The target is a bacterial MIP18 family-like domain-containing protein.

Target sequence: MFGFKKKQDSELLKEAIINALRGVYDPEIPVNIYDLGLIYDVSIDDNAHVLIQMTLTTPGCPVAQTFPGTVEQAVNQVEGVSDCTVELVWEPPWSQERMTEAARLELGIFY

Starting nanobody sequence: EVQLVESGGGLVQAGGSLRLSCVASGIDFRRLVNAWYRQPPGNERDWVATIGIKKTRYADSVKGRFTVSRDNAKNTLYLQMNSLEPEDTATYYCWDILRQIWGQGTLVTVSS

Backbone model:
Amino acid sequence: MFGFKKKQDSELLKEAIINALRGVYDPEIPVNIYDLGLIYDVSIDDNAHVLIQMTLTTPGCPVAQTFPGTVEQAVNQVEGVSDCTVELVWEPPWSQERMTEAARLELGIFY
Amino acid sequence: EVQLVESGGGLVQAGGSLRLSCVASGIDFRRLVNAWYRQPPGNERDWVATIGIKKTRYADSVKGRFTVSRDNAKNTLYLQMNSLEPEDTATYYCWDILRQIWGQGTLVTVSS
């Protein structure tokens, strides 16, 4: 039981991180950042250091200077996470096609 | 096709007021999430304000002087600018966050 439990713990940690991200909301759009499609990658190394690559919807807004810290704080509160670093990336640029269908329905946007 | 058209810019003396409009066409615009930006002469485009579905945010330089509002019946967003200063001189742009499109801009000139 204990061997496969280690693999299960790694998958459970990533799921917990994703759930934490679903608790973080975009400052302008009332959708969590995961369903909005802002998260481009979640990587966890052997020491439970988490690297999140993400983007933002609003270029040049001062929120970009503080929002990565908000995301880092939310992920750092997940049990089993040693540290979290958020990298803002701008390629590919965000577009509404990155939203999940559930997010579009939640916003009432049926394009 | 969605288009954003700004209007209401012009020349105004310091201390004065203007109201800018941003009219959307081409879709049902009732759930618009928009931002206002401005580009002073010779400078980069700066964020001014965002009107979201539940929350409105302002740049520190305009808080208390500028107000964003929405008229869903007219598919129009407004930027009410009070206590204008020469530093507010810029071309003002409306921007649709969801569709990532810009309007053509409207020039505001504040004379001393």

All the structures and binding outcomes here are computed predictions, and none has been measured.

The first step makes three edits to the binder: I to V at position 53 and R to H at position 57 in CDR2, and L to F at position 98 in CDR3. The result ranks lower than the start, which remains the working design. Originally, I53 rests on target P30, R57 hydrogen-bonds to the backbone of target P27, and L98 lies against target I109. The variant cannot be placed reliably on the target, so its contacts offer no explanation.

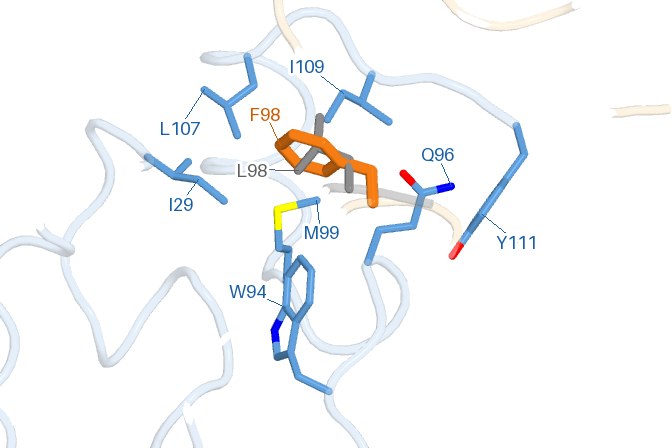
L to F at position 98 near target Q96, M99 and I109, with the old side chain gray, the new one orange and target residues blue. These views use one predicted model apiece and draw its polar contacts as dashes; the text goes by what most predictions agree on, which may be fewer bonds.

Next comes G to A at position 52, in CDR2. The ranking is about the same, and the edit is set aside. Glycine only grazes target E28, while alanine meets target L107 in a shifted pose. Binder Y37 trades its hydrogen bond to target P59 for bonds to E28 and T58, and binder W47 leaves target C61 and P62. These changes may roughly cancel.

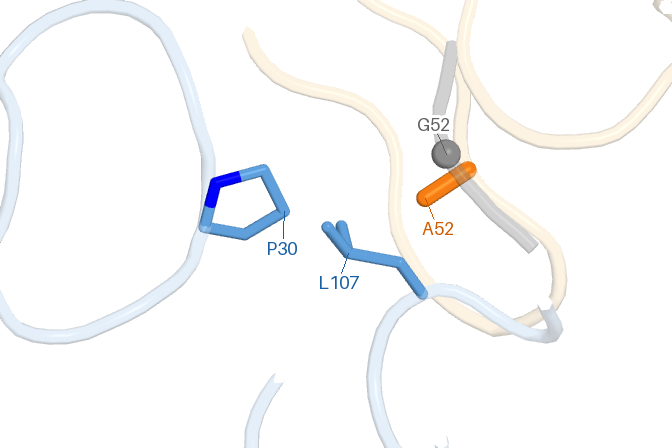
G to A at position 52 beside target P30 and L107, with the old binder laid onto the new pose.

Step three combines T to P at position 50, L to F at position 98 and R to Y at position 99. The predicted loss is large. T50 had sat against target E28, L98 against target I109 and R99 just within reach of target Q96, but now no dependable pose emerges. Proline could distort the strand entering CDR2, though its effect is not isolated.

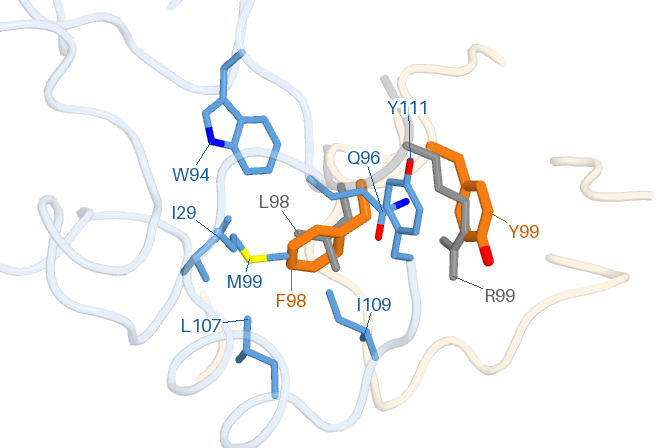
L to F at position 98 and R to Y at position 99, near target Q96, I109 and Y111.

With R to Y at position 31, W to H at position 95 and L to V at position 98, the design is expected to be a much weaker binder. Its placement is uncertain. R31, in CDR1, only brushed target L107, whereas W95 covered target T57, T58 and P59. Shrinking both W95 and L98 plausibly removes useful CDR3 packing.

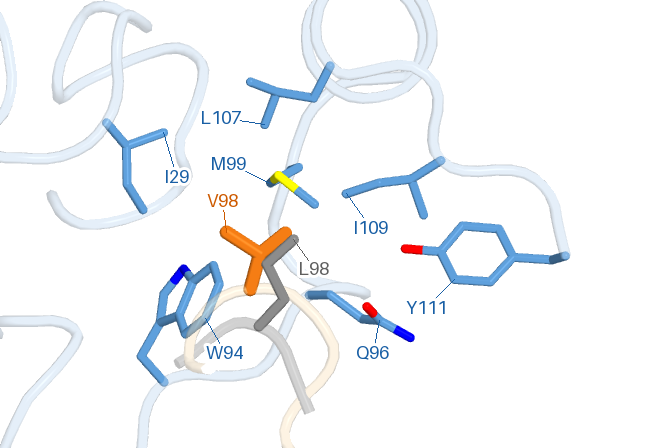
L to V at position 98 among target W94, Q96, M99 and I109.

Step five pairs K to D at position 54 with R to E at position 99. It ranks higher and becomes the working design. Position 54, in CDR2, has no lasting target contact in either form, but E99 hydrogen-bonds to target Q96, which arginine hardly reached. Binder L98 also gains packing and a backbone hydrogen bond with Q96, and binder I97 meets target T57. A better-seated CDR3 may be the reason, although neither edit is tested alone.

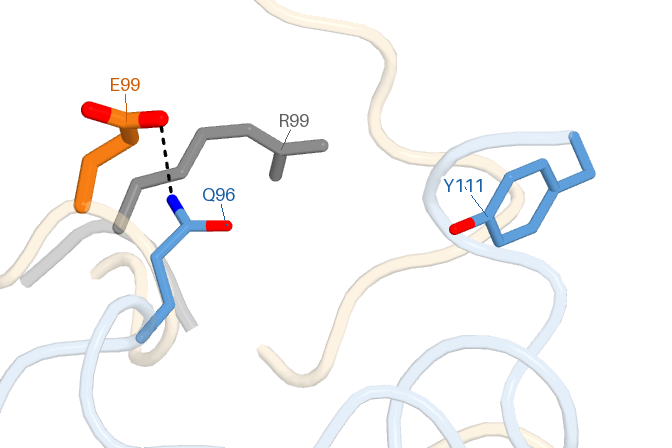
R to E at position 99 with target Q96 and Y111.

The next edits are R to N at position 31, I to G at position 53 and I to L at position 97. The modelled interface improves, and all three are kept. In a shifted pose, N31 reaches target F110, G53 forms a backbone-to-backbone hydrogen bond with target L107, and L97 adds target W94 to the I29 and T57 that isoleucine touched. Losing the side chain at 53 may let the backbones approach.

Elsewhere, binder V33 settles onto target L107 and I109, and binder Y37 switches its hydrogen bond from target P59 to E28. The recently gained bond from binder E99 to target Q96 disappears.

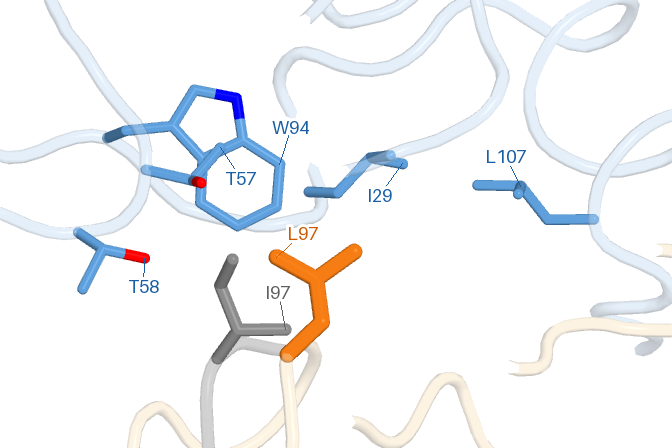
I to L at position 97 near target I29, T57 and W94.

Step seven, R to L at position 57, is expected to enhance affinity and is carried forward. In the current pose, arginine hydrogen-bonds to the backbone of target D26 and leans on P30. Leucine instead lies against target E28 and I29. A compact nonpolar side chain seems to suit this target loop well enough to outweigh a lost hydrogen bond, despite the acidic residues nearby.

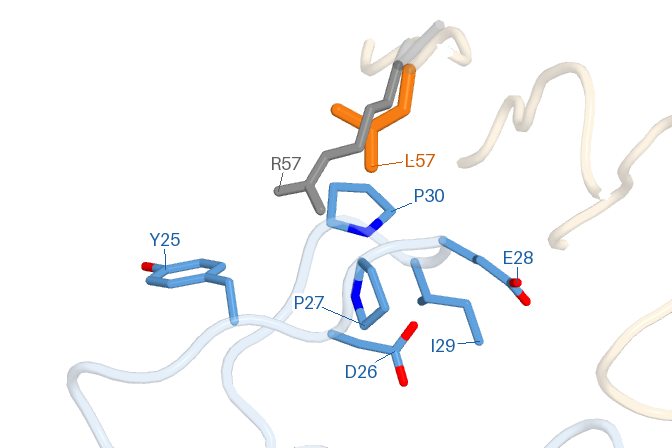
R to L at position 57 along the target loop from Y25 to P30.

Changing G to E at position 53, L to M at position 97 and L to G at position 98 brings a large predicted loss. No trustworthy pose remains. Glutamate might crowd the backbone contact with target L107, and glycine removes the side chain that lay on target Q96 and I109. This step cannot separate those effects from that of methionine, which replaces a leucine touching target I29, T57 and W94.

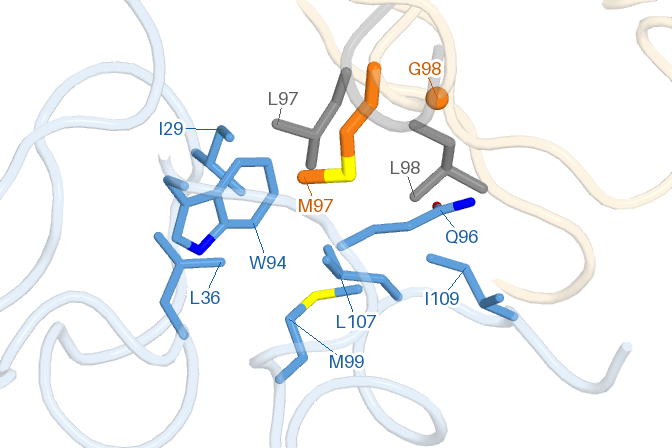
L to M at position 97 and L to G at position 98, near target I29, W94, Q96 and I109.

Step nine tries G to A at position 52 again, now in the updated working design. The ranking hardly moves, so glycine stays. Alanine turns a glancing contact with target L107 into packing against both P30 and L107, and binder K55 gains a hydrogen bond to the backbone of target E106. Extra contacts do not always bring a predicted gain.

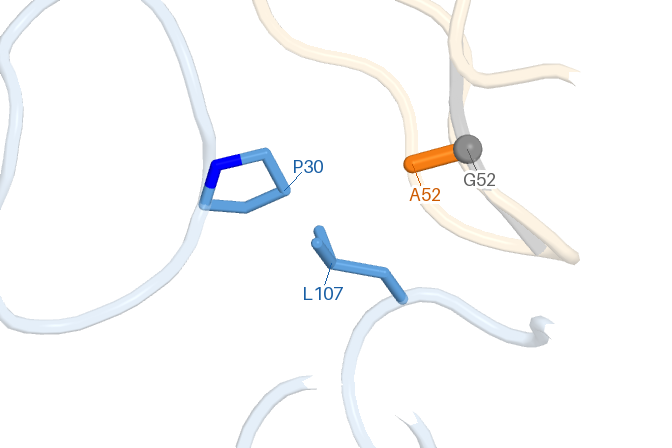
G to A at position 52 with target P30 and L107.

At the same site, G to Q at position 52 ranks far lower. The variant has no reliable pose to inspect. Since glycine and alanine are both tolerated, a reasonable inference is that the space beside target L107 takes a methyl group but not a long polar side chain.

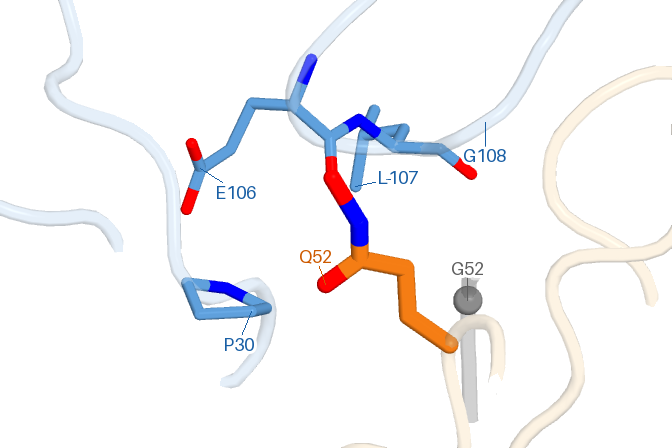
G to Q at position 52 near target P30, E106, L107 and G108.

Step eleven pairs G to A at position 53 with L to P at position 98. Together they are expected to reduce affinity sharply, and the binding geometry is unresolved. Both original residues hydrogen-bond through their backbones, G53 to target L107 and L98 to target Q96. Both replacements restrict backbone shape, so either could disturb that arrangement.

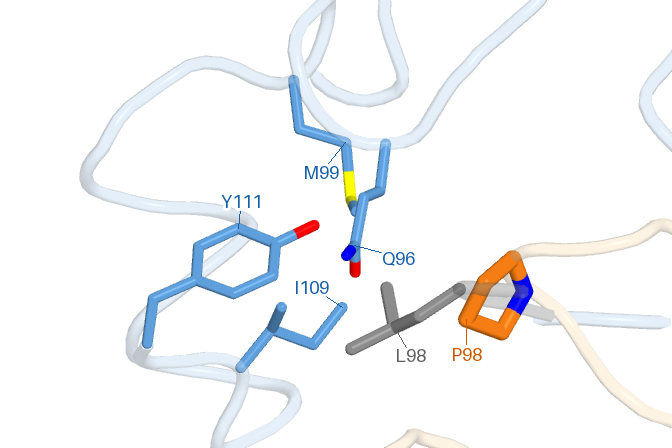
L to P at position 98 near target Q96, M99 and I109.

In CDR1, the next edits are N to D at position 31 and V to L at position 33. The modelled interface deteriorates badly. D31 loses asparagine's contact with target F110 and only skims I109, while L33 keeps target L107 but exchanges I109 for I29. The backbone bond from binder L98 to target Q96 also goes. The added charge or bulk may unsettle the neighboring CDR3.

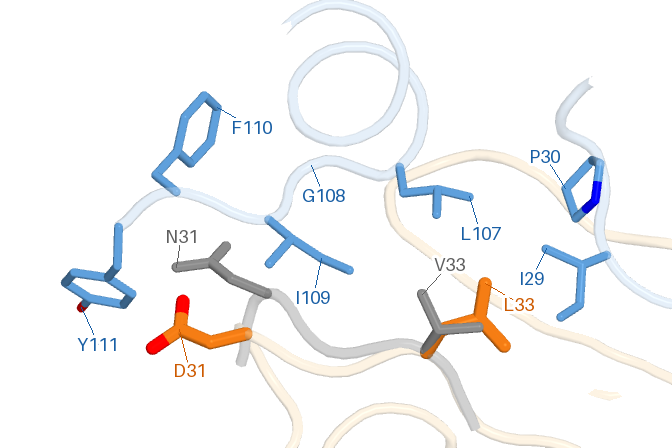
V to L at position 33 and N to D at position 31, near target I29, L107, I109 and F110.

Step thirteen brings R to E at position 30, N to M at position 34 and G to A at position 52. This is a predicted gain and gives a new working design. E30 comes into faint contact with target G108, position 34 still has no steady target partner, and A52 fits against target P30 and L107. Binder N31 and K55 gain hydrogen bonds to the backbones of target F110 and E106, respectively. Alanine alone made little difference, so the gain probably involves one or both CDR1 edits.

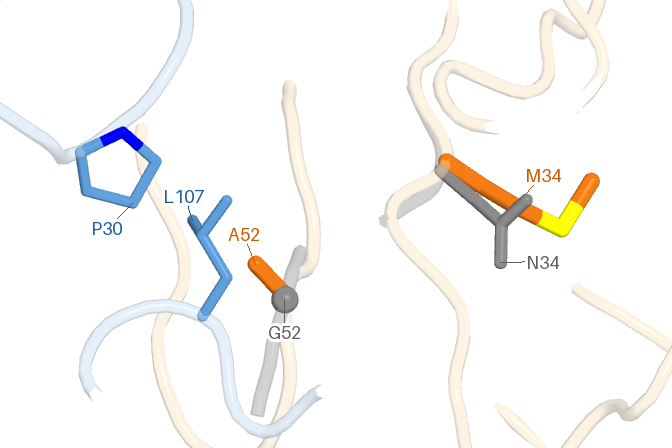
G to A at position 52 and N to M at position 34, with target P30 and L107.

Three CDR3 edits follow: W to Y at position 95, L to H at position 98 and Q to W at position 100. The design ranks far lower. Y95 keeps target T58 but loses T57. H98 hydrogen-bonds to target E97, giving up I109 and the backbone bond to Q96. W100 reaches target P59, P93 and the W94 backbone, but lacks glutamine's bond to the T57 backbone. Binder V33 also leaves target L107 and I109, and the new contacts apparently fail to compensate.

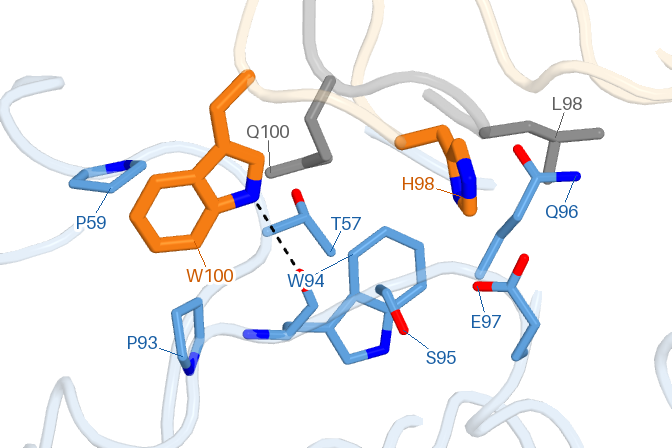
Q to W at position 100 and L to H at position 98, near target T57, P93, W94, Q96 and E97.

Step fifteen makes T to S at position 50, L to W at position 57 and L to Y at position 98. A much weaker binder is expected. Serine preserves the hydrogen bond to the backbone of target E28, and tryptophan touches more of the target than leucine did, adding E28 and L107. Y98, however, loses target I109 and the backbone bond to Q96. Binder N31, Y37 and A52 lose contacts too, suggesting that the larger rings disturb the overall fit.

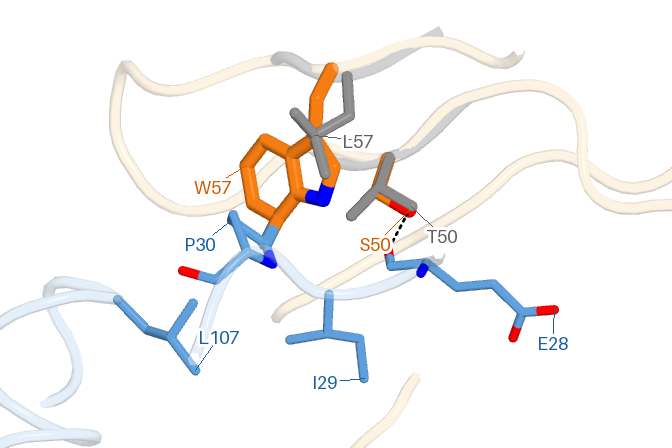
L to W at position 57 and T to S at position 50, beside target E28, I29, P30 and L107.

Back in CDR1, L to S at position 32 ranks higher and joins the working design. Neither residue makes a persistent target contact, so the interface does not explain the result. An effect on the loop's own shape is possible.

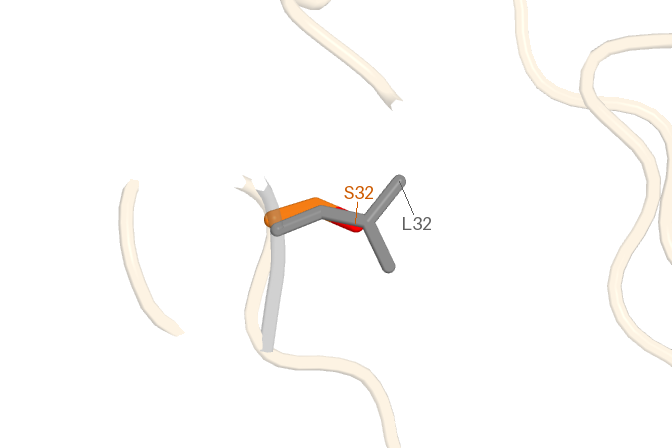
L to S at position 32, with no target residue close enough to be drawn.

Step seventeen is L to D at position 98, and the predicted loss is large. Aspartate still touches target Q96 but loses the backbone bond to it and the packing against I109. Binder L57 also slips off target I29. A short, charged side chain is probably a poor match for the nonpolar surface that leucine covered.

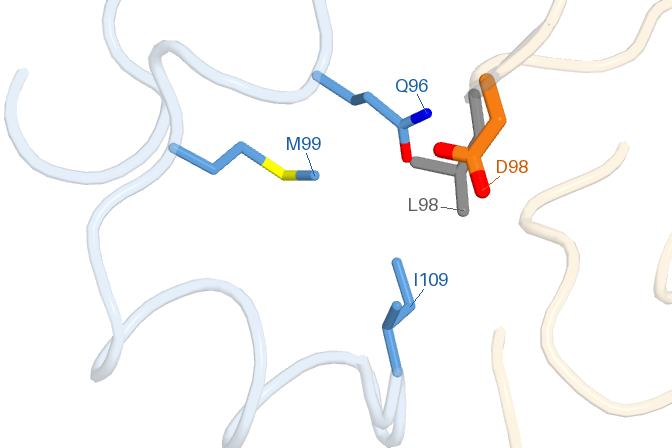
L to D at position 98 with target Q96, M99 and I109.

Another single edit, L to Y at position 98, is expected to reduce affinity. Tyrosine spreads across target W94, Q96, M99 and I109, yet the backbone bond to Q96 is lost. Binder V33 parts from target L107 and I109, and binder A52 from target P30. The ring appears to win local contact at the expense of the other loops.

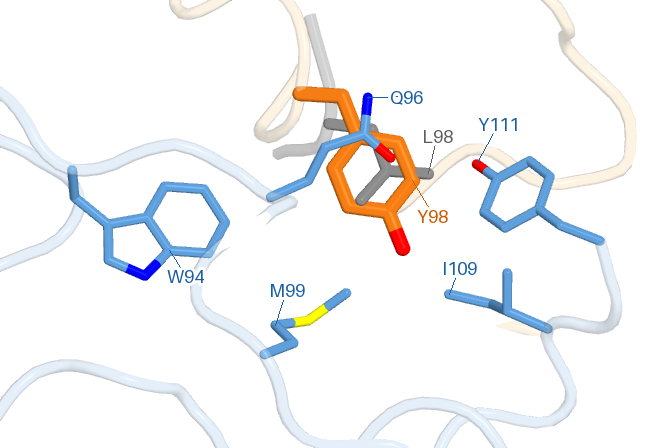
L to Y at position 98 among target W94, Q96, M99 and I109.

Step nineteen, L to M at position 97, leaves the ranking essentially level and is not adopted. Methionine retains leucine's contacts with target I29, T57 and W94 and extends to L36 and M99. This site seems to accept either nonpolar side chain without rewarding the extra reach.

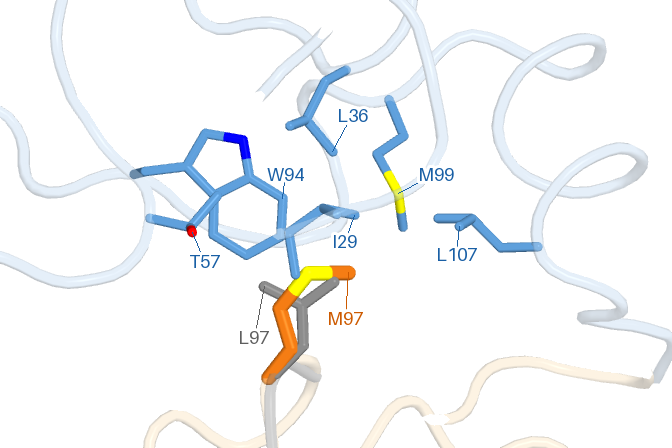
L to M at position 97 among target I29, L36, T57, W94 and M99.

The best design is the one from step sixteen, which ranks far above the start and has a confidently predicted interface. Its edits leave it with E30, N31, S32, M34, A52, G53, D54, L57, L97 and E99.

Final sequence: EVQLVESGGGLVQAGGSLRLSCVASGIDFENSVMAWYRQPPGNERDWVATIAGDKTLYADSVKGRFTVSRDNAKNTLYLQMNSLEPEDTATYYCWDLLEQIWGQGTLVTVSS

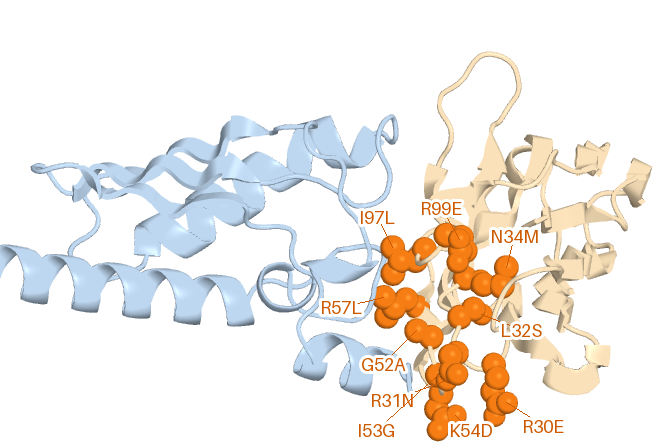
The final complex, with the target pale blue, the binder pale orange and side chains that differ from the start as orange spheres.

Against this target, the predictions favor moderately sized nonpolar side chains surrounded by hydrogen bonds, often to backbone atoms. In CDR3, that means leucine or methionine at 97 against target I29, T57 and W94, and leucine at 98, lying on target I109 with its backbone bonded to Q96. Every design that replaces L98 ranks lower, though only aspartate and tyrosine are tested alone. Binder W95 and Q100 complete this patch around target T57, T58 and W94.

In CDR2, they favor glycine or alanine at 52, leucine at 57 against the target loop around I29, and probably glycine at 53 for a close backbone approach to target L107. Binder T50 hydrogen-bonds to target E28, and binder K55 forms a salt bridge with target E106. In CDR1, the preferred pair is a neutral, polar N31 at target F110 and a compact V33 on target L107 and I109. The binder's framework contributes through Y37, W47 and W102 around target E28 and T58, and E44 at target P62, although none of these is varied.

The predictions argue against glutamine at binder position 52, an acidic or aromatic residue at 98, and added bulk that gains local contacts while pulling the other loops off the target.